# Designing a minibinder against RsmD

The starting design was a 93-residue minibinder of four helices, with no reliably predicted position on its target. That target was bacterial RsmD, the methyltransferase that modifies guanine 966 of 16S ribosomal RNA.

Target sequence: MRIIAGEKRGFPLKAPRGSSTRPTLGRVRESLFSILAADVIGAHVLDLFAGSGALGLEALSRGAKECTFVEQARPALEALRANIAKLGYEDRCKVLPADAYRWLEFQKTSGWPRFTLVFSDPPYLRGDALRSLEAVSRHLPLELNSTVVIQSSTREELPDEVPRLRRYRVEKYGDTNIHFYVCWAVT

Starting binder: DEAERQRYRAEARELLAEFLRLAERLARRYGSYEPFFEPFRLADKVAELLADPESNYELVYRVLRLRYRFLRDVASGRASSYQEAIREYNRRR

This is the structural model for those sequences.
């Protein structure tokens, strides 16, 4: 797996040791970031199920300002930290060894900055795509026009709308759907 | 280097004007003027970045150019809705 474009184009990324987790294909990442376009430039990124950090690190390479990664699995955290160090992005990254849902629940009272680009690439077919969308909608401070990107199995259905968020695009890549939501209200 | 950077800024501003005209045609054709209409969202972001003296203007220009070409291809189709036009474009890739 490699960074596809931007400042760190071509740099290899380590995968989590012993992982059965499906890495996002390079072709899917290329298409995803083509759709995001200028939304990435200067973005305050949140990567909720970070894994090796492929999504958040690609965003940084393409001009995002900073990225917060949430991940709780030790092998994933090890790979993520190694990849951040390899790319020299330590000063623009925060790594939170935490459960995504518990971390999200505390954001109303935490004073964390508003995020403008949110990725959720959870395990498939366990209800986490919908659950994370709802948790972001309920708990996360967002700005108007912030983008929330949810990956799911094609066998999972997500709503067109939840509070503050409206889906404006769905792309299918094999057995993966990528759902793009925009924040149209901050209350 | 700074001269080249400012050339990209100027080219991006010109392209943004063309992009906005195209976005307005699509919005009129499909009846969408809301803030979350994708082309207007992008235009607003590009305008913000071009107003910021610290932005990477070459990166902004390249991203805008790619999106402009995409929208031109979408606009050349005869779909009944914006979503259908996107689906037709994606089928050809």
């Amino acid at each position: 797996m490699r960074i596809i474009a931007g400042e760190k184009r071509g740099f290899p990324l380590k995968a989590p040791r012993g992982s059965s987790t499906r890495p996002t294909l390079g072709r899917v990442r290329e298409s995803l970031f083509s759709i995001l376009a200028a939304d990435v430039i200067g973005a305050h990124v949140l990567d909720l199920f970070a894994g090796s950090g492929a999504l958040g690190l690609e965003a940084l390479s393409r001009g995002a300002k900073e990225c917060t990664f949430v991940e709780q699995a030790r092998p994933a955290l090890e790979a993520l930290r190694a990849n951040i160090a390899k790319l020299g992005y330590e000063d623009r990254c925060k790594v939170l060894p935490a459960d995504a849902y518990r971390w999200l629940e505390f954001q109303k009272t935490s004073g964390w900055p508003r995020f403008t680009l949110v990725f959720s690439d959870p395990p498939y077919l366990r209800g986490d795509a919908l659950r994370s969308l709802e948790a972001v909608s309920r708990h996360l401070p967002l700005e108007l026009n912030s983008t929330v990107v949810i990956q799911s199995s094609t066998r999972e259905e997500l709503p067109d709308e939840v509070p503050r968020l409206r889906r404006y695009r769905v792309e299918k890549y094999g057995d993966t759907n990528i759902h793009f939501y925009v924040c149209w209200a901050v209350t | 280097d700074e001269a080249e950077r400012q050339r990209y800024r100027a080219e991006a501003r010109e392209l943004l004007a063309e992009f906005l005209r195209l976005a307005e045609r699509l919005a009129r054709r499909y009846g969408s003027y809301e803030p979350f209409f994708e082309p207007f969202r992008l235009a607003d972001k590009v305008a913000e970045l071009l107003a910021d003296p610290e932005s990477n203007y070459e990166l902004v220009y390249r991203v805008l150019r790619l999106r402009y070409r995409f929208l031109r291809d979408v606009a050349s189709g005869r779909a009944s809705s914006y979503q259908e036009a996107i689906r037709e474009y994606n089928r050809r890739r």

Every structure described here, like every gain, loss or lack of effect, was calculated rather than measured. Each variant was made from the running best and compared with it. Residues belong to the binder unless assigned to the target.

## R67A

R67A, in helix 3, was predicted to be deleterious. It cut a long, positive side chain down to a methyl group. Neither version could be placed reliably on the target, so no particular contact could be blamed. The starting design remained the running best.

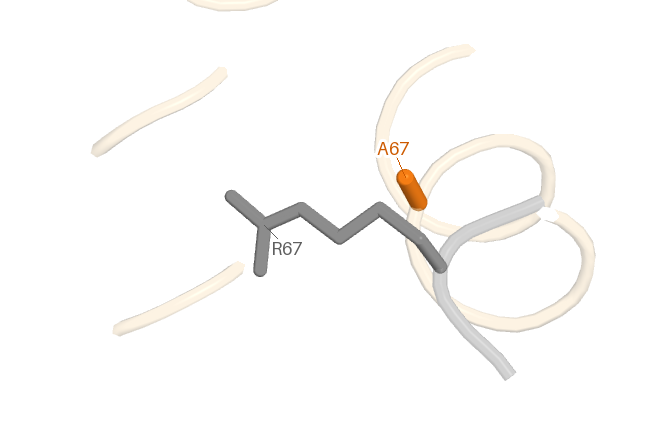
R67A with the old binder laid onto the new pose and no target residue near enough to draw; close-ups show old side chains in gray, new ones in orange and target residues in blue. Dashes in these pictures mark polar contacts in a single prediction; some don't hold up in repeat predictions, and the text doesn't count them.

## E88Q

With E88Q, in helix 4, the modelled interface improved greatly. The binder now had a defined position, although Gln88 itself made no consistent contact with the target. Glutamine keeps the shape of glutamate without its negative charge, so an indirect electrostatic effect was possible, but the contacts offered no explanation. This variant became the running best.

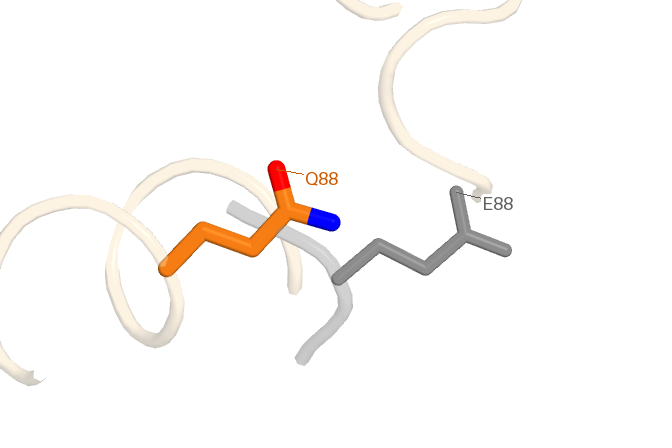
E88Q with the old binder laid onto the new pose and no target residue in range.

## I86Y, R87Q and R93E

Together, I86Y, R87Q and R93E were predicted to be highly damaging. In helix 4, Ile86 had rested against target Ser34, while Arg87 had formed a salt bridge with target Glu171 despite lying near the like-charged target Arg169. In the terminal loop, Arg93 had paired with target Glu30.

The variant could no longer be positioned with confidence. Removing one positive charge and reversing another plausibly spoiled the pairing with the target's glutamates, though the bulky tyrosine may also have contributed. None of these replacements was kept.

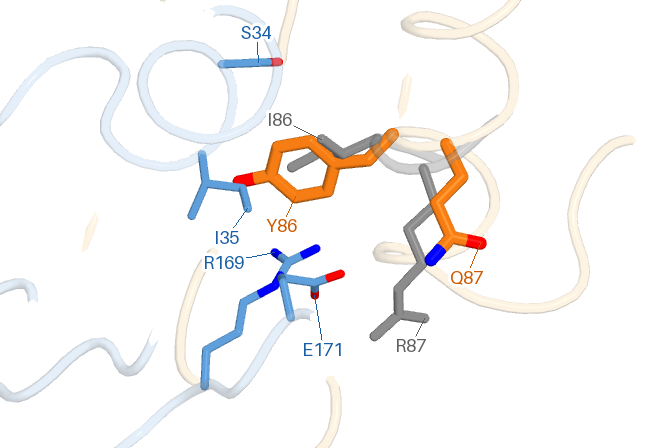
I86Y and R87Q beside target Ser34, Ile35, Arg169 and Glu171.

## R69K, F70H and R92S

The variant carrying R69K, F70H and R92S was predicted to bind better. Positions 69 and 70 in helix 3 and position 92 in helix 4 had no lasting target contact before or after.

The differences appeared elsewhere. Arg41 gained packing against target Val182 and Arg87 against target Glu171, while Leu42 lost its packing with target Ala38 and Arg67 with target Ala37. This suggested a small shift in how the binder sat, which could not be traced to any one replacement. All three were carried forward.

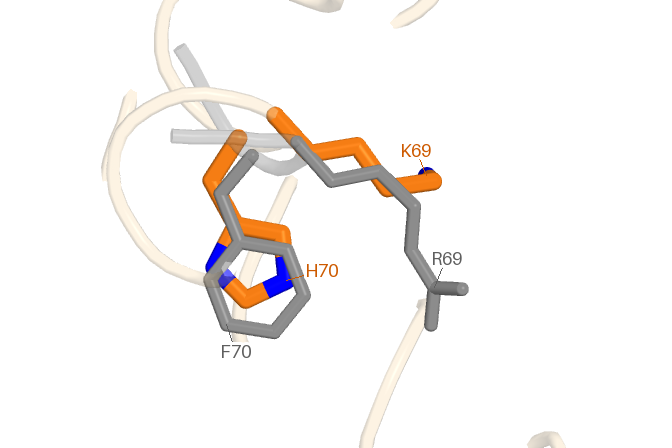
R69K and F70H, with no target residue close enough to appear.

## E11A

E11A was predicted to be very harmful. Glu11, in helix 1, had made no stable contact with the target, yet with alanine there the binder's placement became uncertain. The glutamate may have supported the binder's own fold, but the interface contacts did not explain the result. Glu11 was retained.

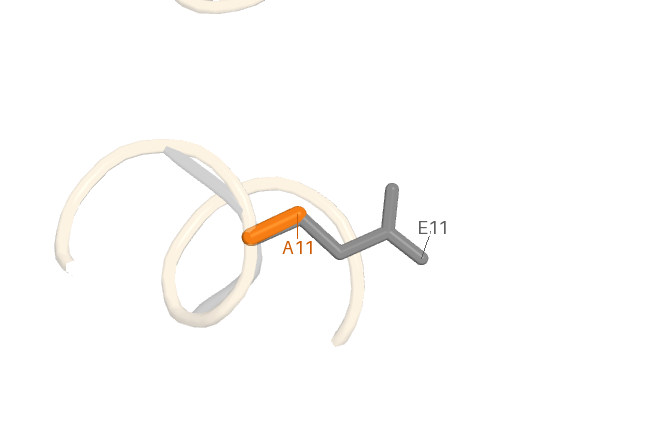
E11A laid onto the earlier design's pose, with no target residue nearby.

## Q83F, Y89F and R93M

On combining Q83F, Y89F and R93M, the modelled interface deteriorated sharply. Gln83, in helix 4, had lain against target Arg169 and hydrogen-bonded to it through its own backbone. Tyr89 had only grazed target Ser34, as Arg93 had target Glu30.

All three replacements removed polar groups, and no dependable pose remained. Phenylalanine could still offer a backbone hydrogen bond, so any harm at position 83 more likely came from the ring itself. The variant was discarded.

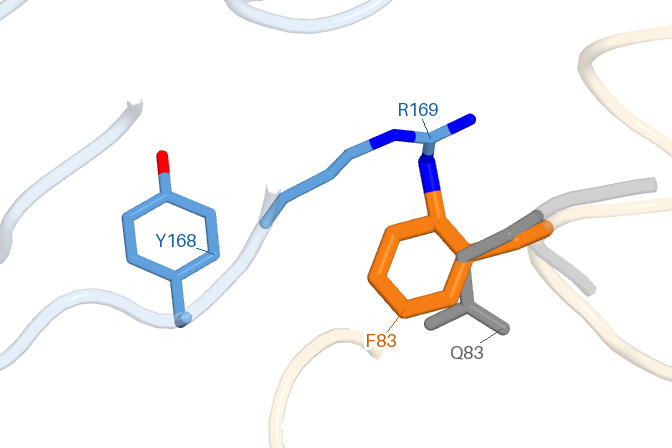
Q83F next to target Tyr168 and Arg169.

## R93Q

R93Q alone was predicted to be neutral. Arginine and glutamine each just brushed target Glu30. With the terminal residue so loosely engaged in this design, its charge apparently mattered little. The running best kept Arg93.

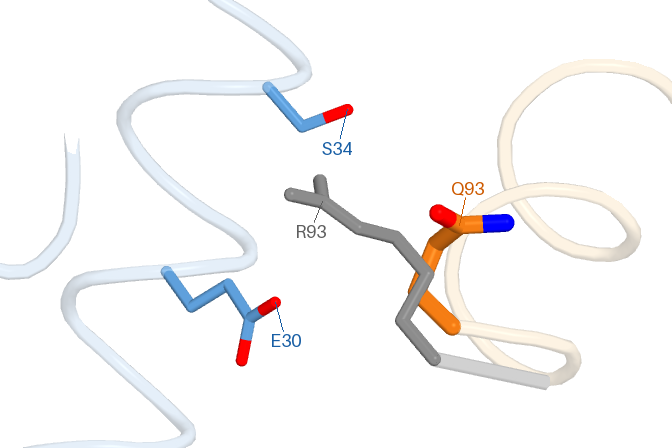
R93Q near target Glu30 and Ser34.

## L59V, I86L and N90E

L59V, I86L and N90E gave a variant predicted to bind much worse. Leu59, in helix 3, had made hydrophobic contact with target Ile41, and Ile86 had lightly touched target Ile35 and Arg169. Asn90, in helix 4, had sat against target Ser31 and hydrogen-bonded to target Ser34.

The binder lost its defined placement. Valine has less reach than leucine, and glutamate at position 90 would bring negative charge near target Glu30. Either could have mattered, as could the altered branching at position 86. The set was dropped.

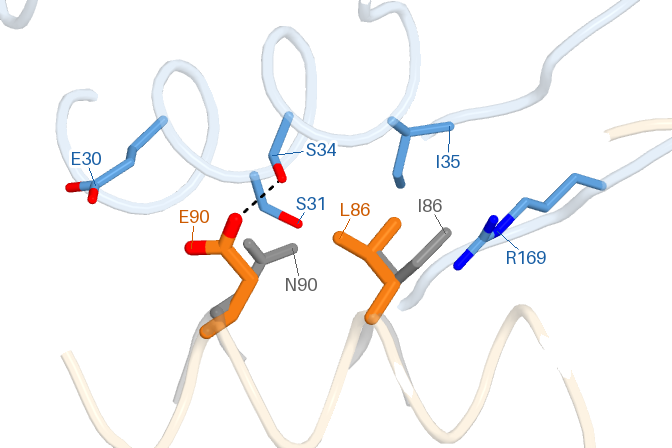
N90E and I86L with target Glu30, Ser31, Ser34, Ile35 and Arg169.

## E38Y

The single replacement E38Y was predicted to be strongly deleterious. Glu38, in helix 2, had rested against target Tyr168 and formed a salt bridge with target Arg169. With tyrosine, no reliable pose was found. A neutral ring cannot supply the carboxylate's charge and needs more room, which suggested that this site preferred an acidic side chain. Glu38 stayed.

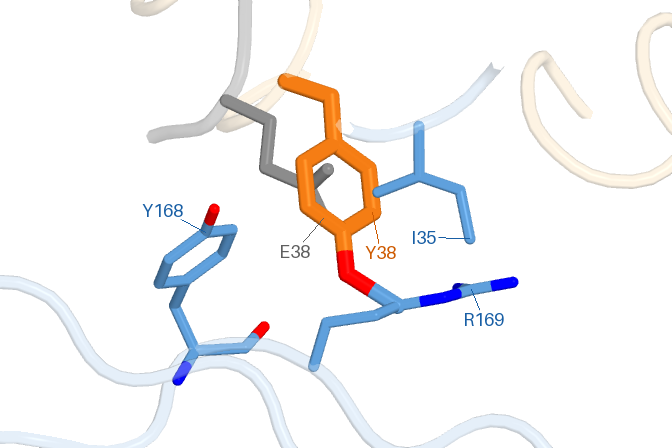
E38Y among target Ile35, Tyr168 and Arg169.

## L20R, Y30A and Q83E

The combination of L20R, Y30A and Q83E was predicted to be advantageous. Positions 20 and 30, in helix 1, made no persistent target contact in either form. Glu83 kept the packing and backbone hydrogen bond that Gln83 had made with target Arg169.

A negative charge near that arginine was chemically reasonable, but no new salt bridge appeared, and the helix 1 replacements might have acted through the fold. The source of the gain remained open. This variant became the running best.

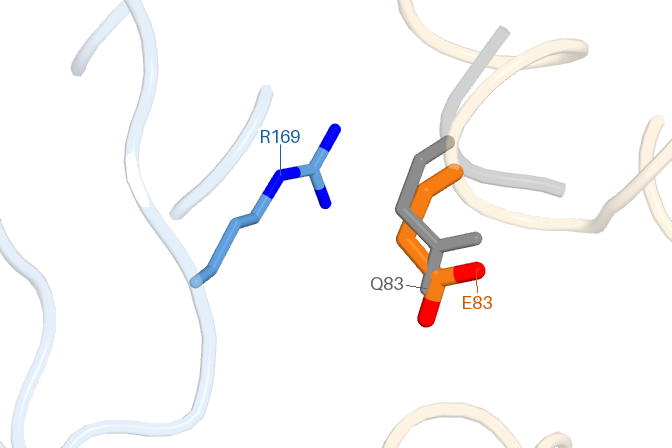
Q83E alongside target Arg169.

## F37H, K45R and R93Q

With F37H, K45R and R93Q, the binder was predicted to bind far worse. In helix 2, Phe37 had nestled against target Tyr168 and Val182, whereas the smaller, more polar histidine only skimmed the tyrosine. Arg45 kept the lysine's contact with target Ala38 and added a hydrogen bond to the backbone of target Ile41.

In this running best, Arg93 had a salt bridge with target Glu30, which Gln93 gave up, so the earlier neutral prediction for R93Q need not have applied. Lost hydrophobic packing and lost charge pairing were both plausible causes. The variant was not adopted.

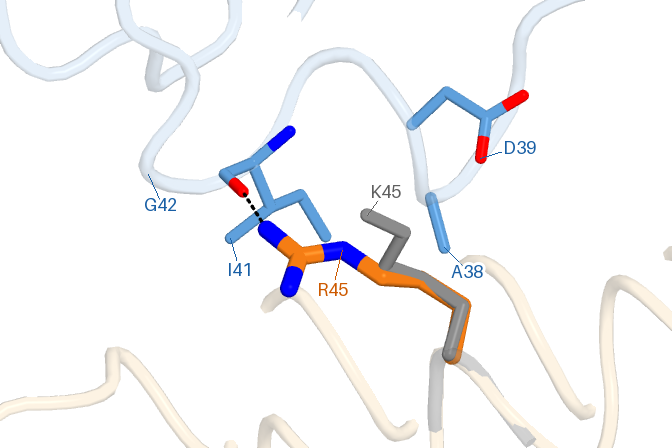
K45R with target Ala38, Asp39, Ile41 and Gly42.

## E38P, L59K and R87L

E38P, L59K and R87L were predicted to be severely damaging as a group. Proline removed the charge that paired with target Arg169 and could also distort helix 2. Lysine put a charge where Leu59 had met the hydrophobic target Ile41, and leucine could not reproduce the salt bridge from Arg87 to target Glu171. The pose became unreliable, with each replacement a possible cause, and none was retained.

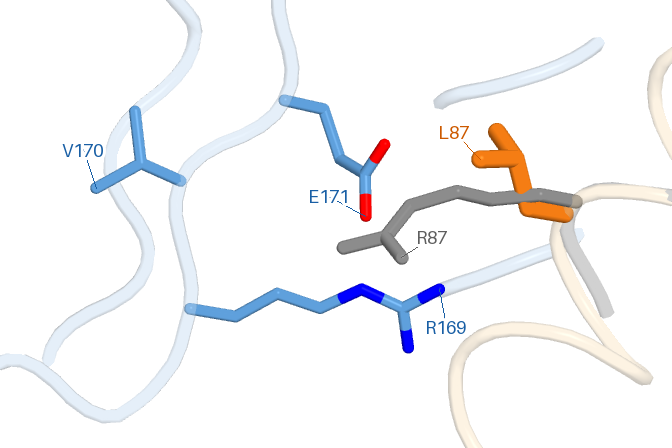
R87L laid onto the earlier design's pose, near target Arg169, Val170 and Glu171.

## V60L, Y89N and N90H

The modelled interface deteriorated markedly with V60L, Y89N and N90H. Leu60, in helix 3, met target Ile41 as valine had, and Asn89 gave up the tyrosine's faint contact with target Ser34. His90 lay against target Glu30 and Ser31 but lacked the asparagine's hydrogen bond to target Ser34.

Elsewhere, Leu42 gained packing with target Ala38 and Val63 with target Ile41, and Lys45 bonded to the backbone of target Asn145. However, Glu83 lost its backbone bond to target Arg169, Arg87 its packing with target Glu171, and Arg93 its packing with target Glu30. Loosening along helix 4 and the tail seemed to outweigh the gains, and the running best was unchanged.

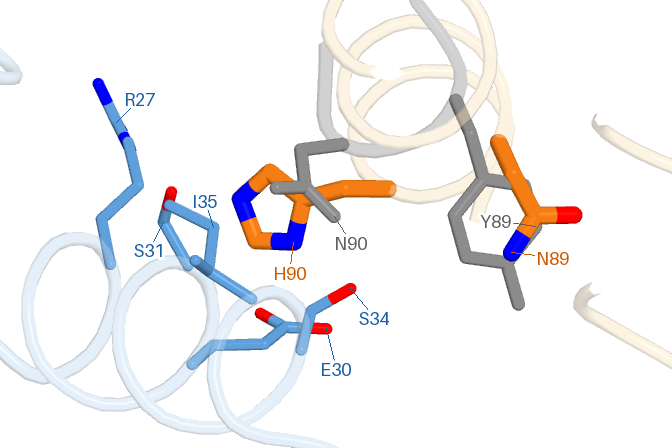
N90H and Y89N with target Arg27, Glu30, Ser31, Ser34 and Ile35.

## P35K

P35K was predicted to be harmless, though no improvement. Neither side chain at this loop position steadily engaged the target. Glu54 gained a salt bridge with target Lys65, while Glu83 lost its backbone bond to target Arg169, and these changes may have offset each other. Pro35 was kept.

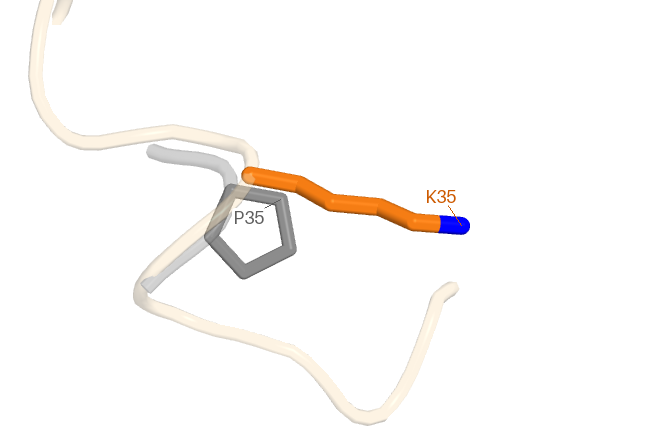
P35K, with no target residue within drawing range.

## L42F, D44S and R67G

L42F, D44S and R67G were jointly predicted to be beneficial. In helix 2, Leu42 had only just reached target Ala38, whereas the larger Phe42 covered both target Ala37 and Ala38. Position 44 had no steady target contact either way, and Gly67 gave up the arginine's hydrogen bond to the backbone of target Ser34.

Val63 gained packing with target Ile41, and Ile86 with target Ser34 and Ile35, while Arg87 lost its packing with target Glu171. A closer hydrophobic fit was a reasonable inference, since alanines leave room for a broad ring. Because R67A had been predicted to hurt the starting design, shortening residue 67 could not be assumed to help by itself. All three were carried forward.

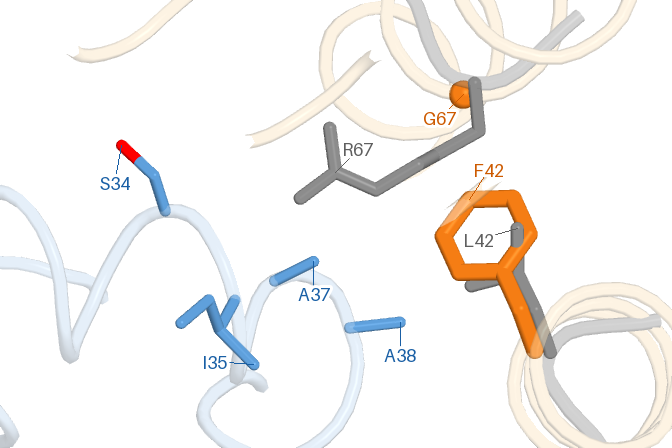
L42F and R67G beside target Ser34, Ile35, Ala37 and Ala38.

## R41S, K45Y and L59Y

Introducing R41S, K45Y and L59Y was predicted to be extremely harmful. Arg41, in helix 2, had formed a salt bridge with target Asp39, hydrogen-bonded to target Asn145, Thr147 and Tyr168, and lain against target Asn145 and Val182. Lys45 had bonded to the backbone of target Asn145, and Leu59 had contacted target Ile41.

No trustworthy pose survived. Serine is too short to span the arginine's network, making it a likely cause, although the new tyrosines could also have fitted poorly. The variant was set aside.

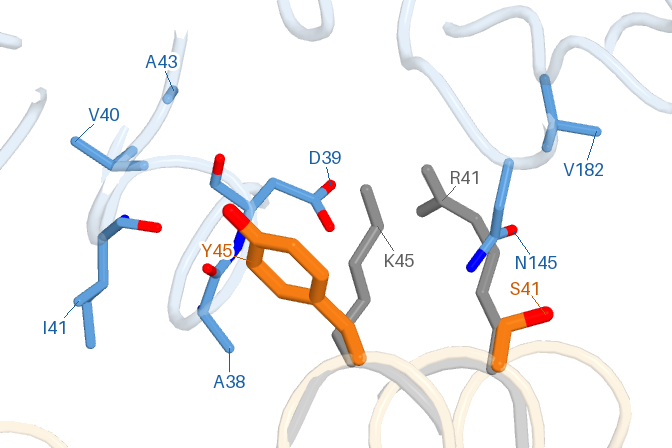
R41S and K45Y laid onto the earlier design's pose, with target Ala38, Asp39, Val40, Ile41, Ala43, Asn145 and Val182.

## R93K

R93K was predicted to be tolerated, with essentially no change. Lysine preserved the packing and salt bridge with target Glu30 but lost the hydrogen bond to target Ser34, while Arg87 regained packing with target Glu171. Either positive side chain appeared adequate, and Arg93 remained.

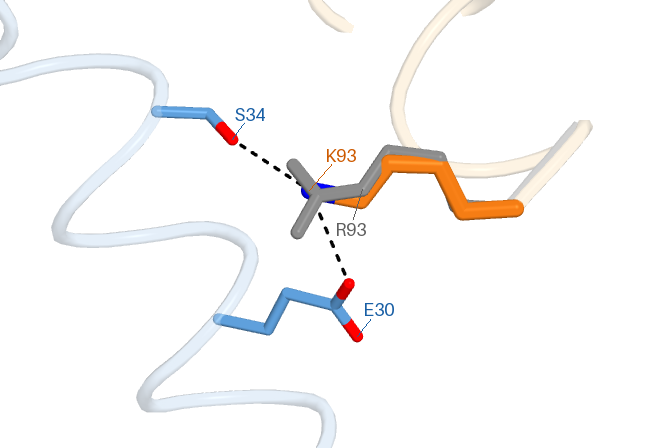
R93K facing target Glu30 and Ser34.

## E83Y

With E83Y, the design was predicted to bind worse. Tyrosine kept contact with target Arg169 and also reached target Ile35, but the backbone hydrogen bond to the arginine disappeared. Asn90 also lost packing with target Ser31, and Arg93 its bond to target Ser34. The ring may have nudged helix 4 out of position, an idea compatible with the earlier variant containing Q83F. Glu83 was retained.

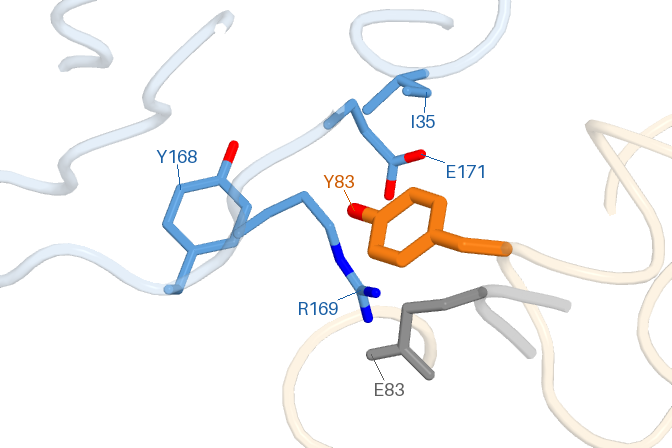
E83Y with target Ile35, Tyr168, Arg169 and Glu171.

## The final design

The overall best carried L20R, Y30A, L42F, D44S, R67G, R69K, F70H, Q83E, E88Q and R92S. It was predicted to bind far better than the starting design, with a confidently modelled interface.

Final binder: DEAERQRYRAEARELLAEFRRLAERLARRAGSYEPFFEPFRFASKVAELLADPESNYELVYRVLRLGYKHLRDVASGRASSYEEAIRQYNRSR

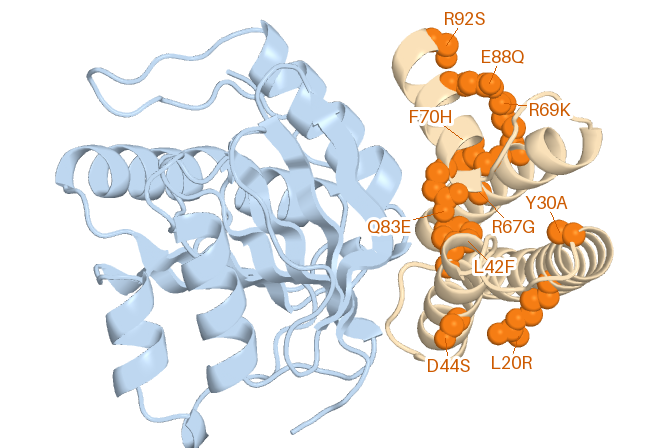
The whole final complex, with the target in pale blue, the binder in pale orange and side chains that differ from the start as orange spheres.

## What the target wants from a binder

The predictions favored hydrophobic cover for target Ala37, Ala38 and Ile41, supplied by Phe42, Leu49, Leu59, Val60 and Val63. Phe37 provided a nonpolar ring for target Tyr168 and Val182, and Ile86 fitted against target Ser34 and Ile35.

Around this packing, they favored complementary charges: Glu38 for target Arg169, Arg87 for target Glu171, and arginine or lysine at position 93 for target Glu30. The long Arg41 linked target Asp39 with target Asn145, Thr147 and Tyr168, while Lys45 reached the backbone of target Asn145. Small, polar Asn90 suited target Ser31 and Ser34, and glutamate or glutamine at position 83 allowed a backbone bond to target Arg169.

The clearest predicted warnings were against tyrosine at positions 38 and 83, and against alanine in place of Glu11, despite its lack of target contact. Variants that shortened Arg41, neutralized Arg87 or replaced Phe37, Leu59, Ile86 or Asn90 also fared poorly, although always in combination with other changes. The predictions favored preserving those side chains together with the hydrophobic packing and charge pairs they supported.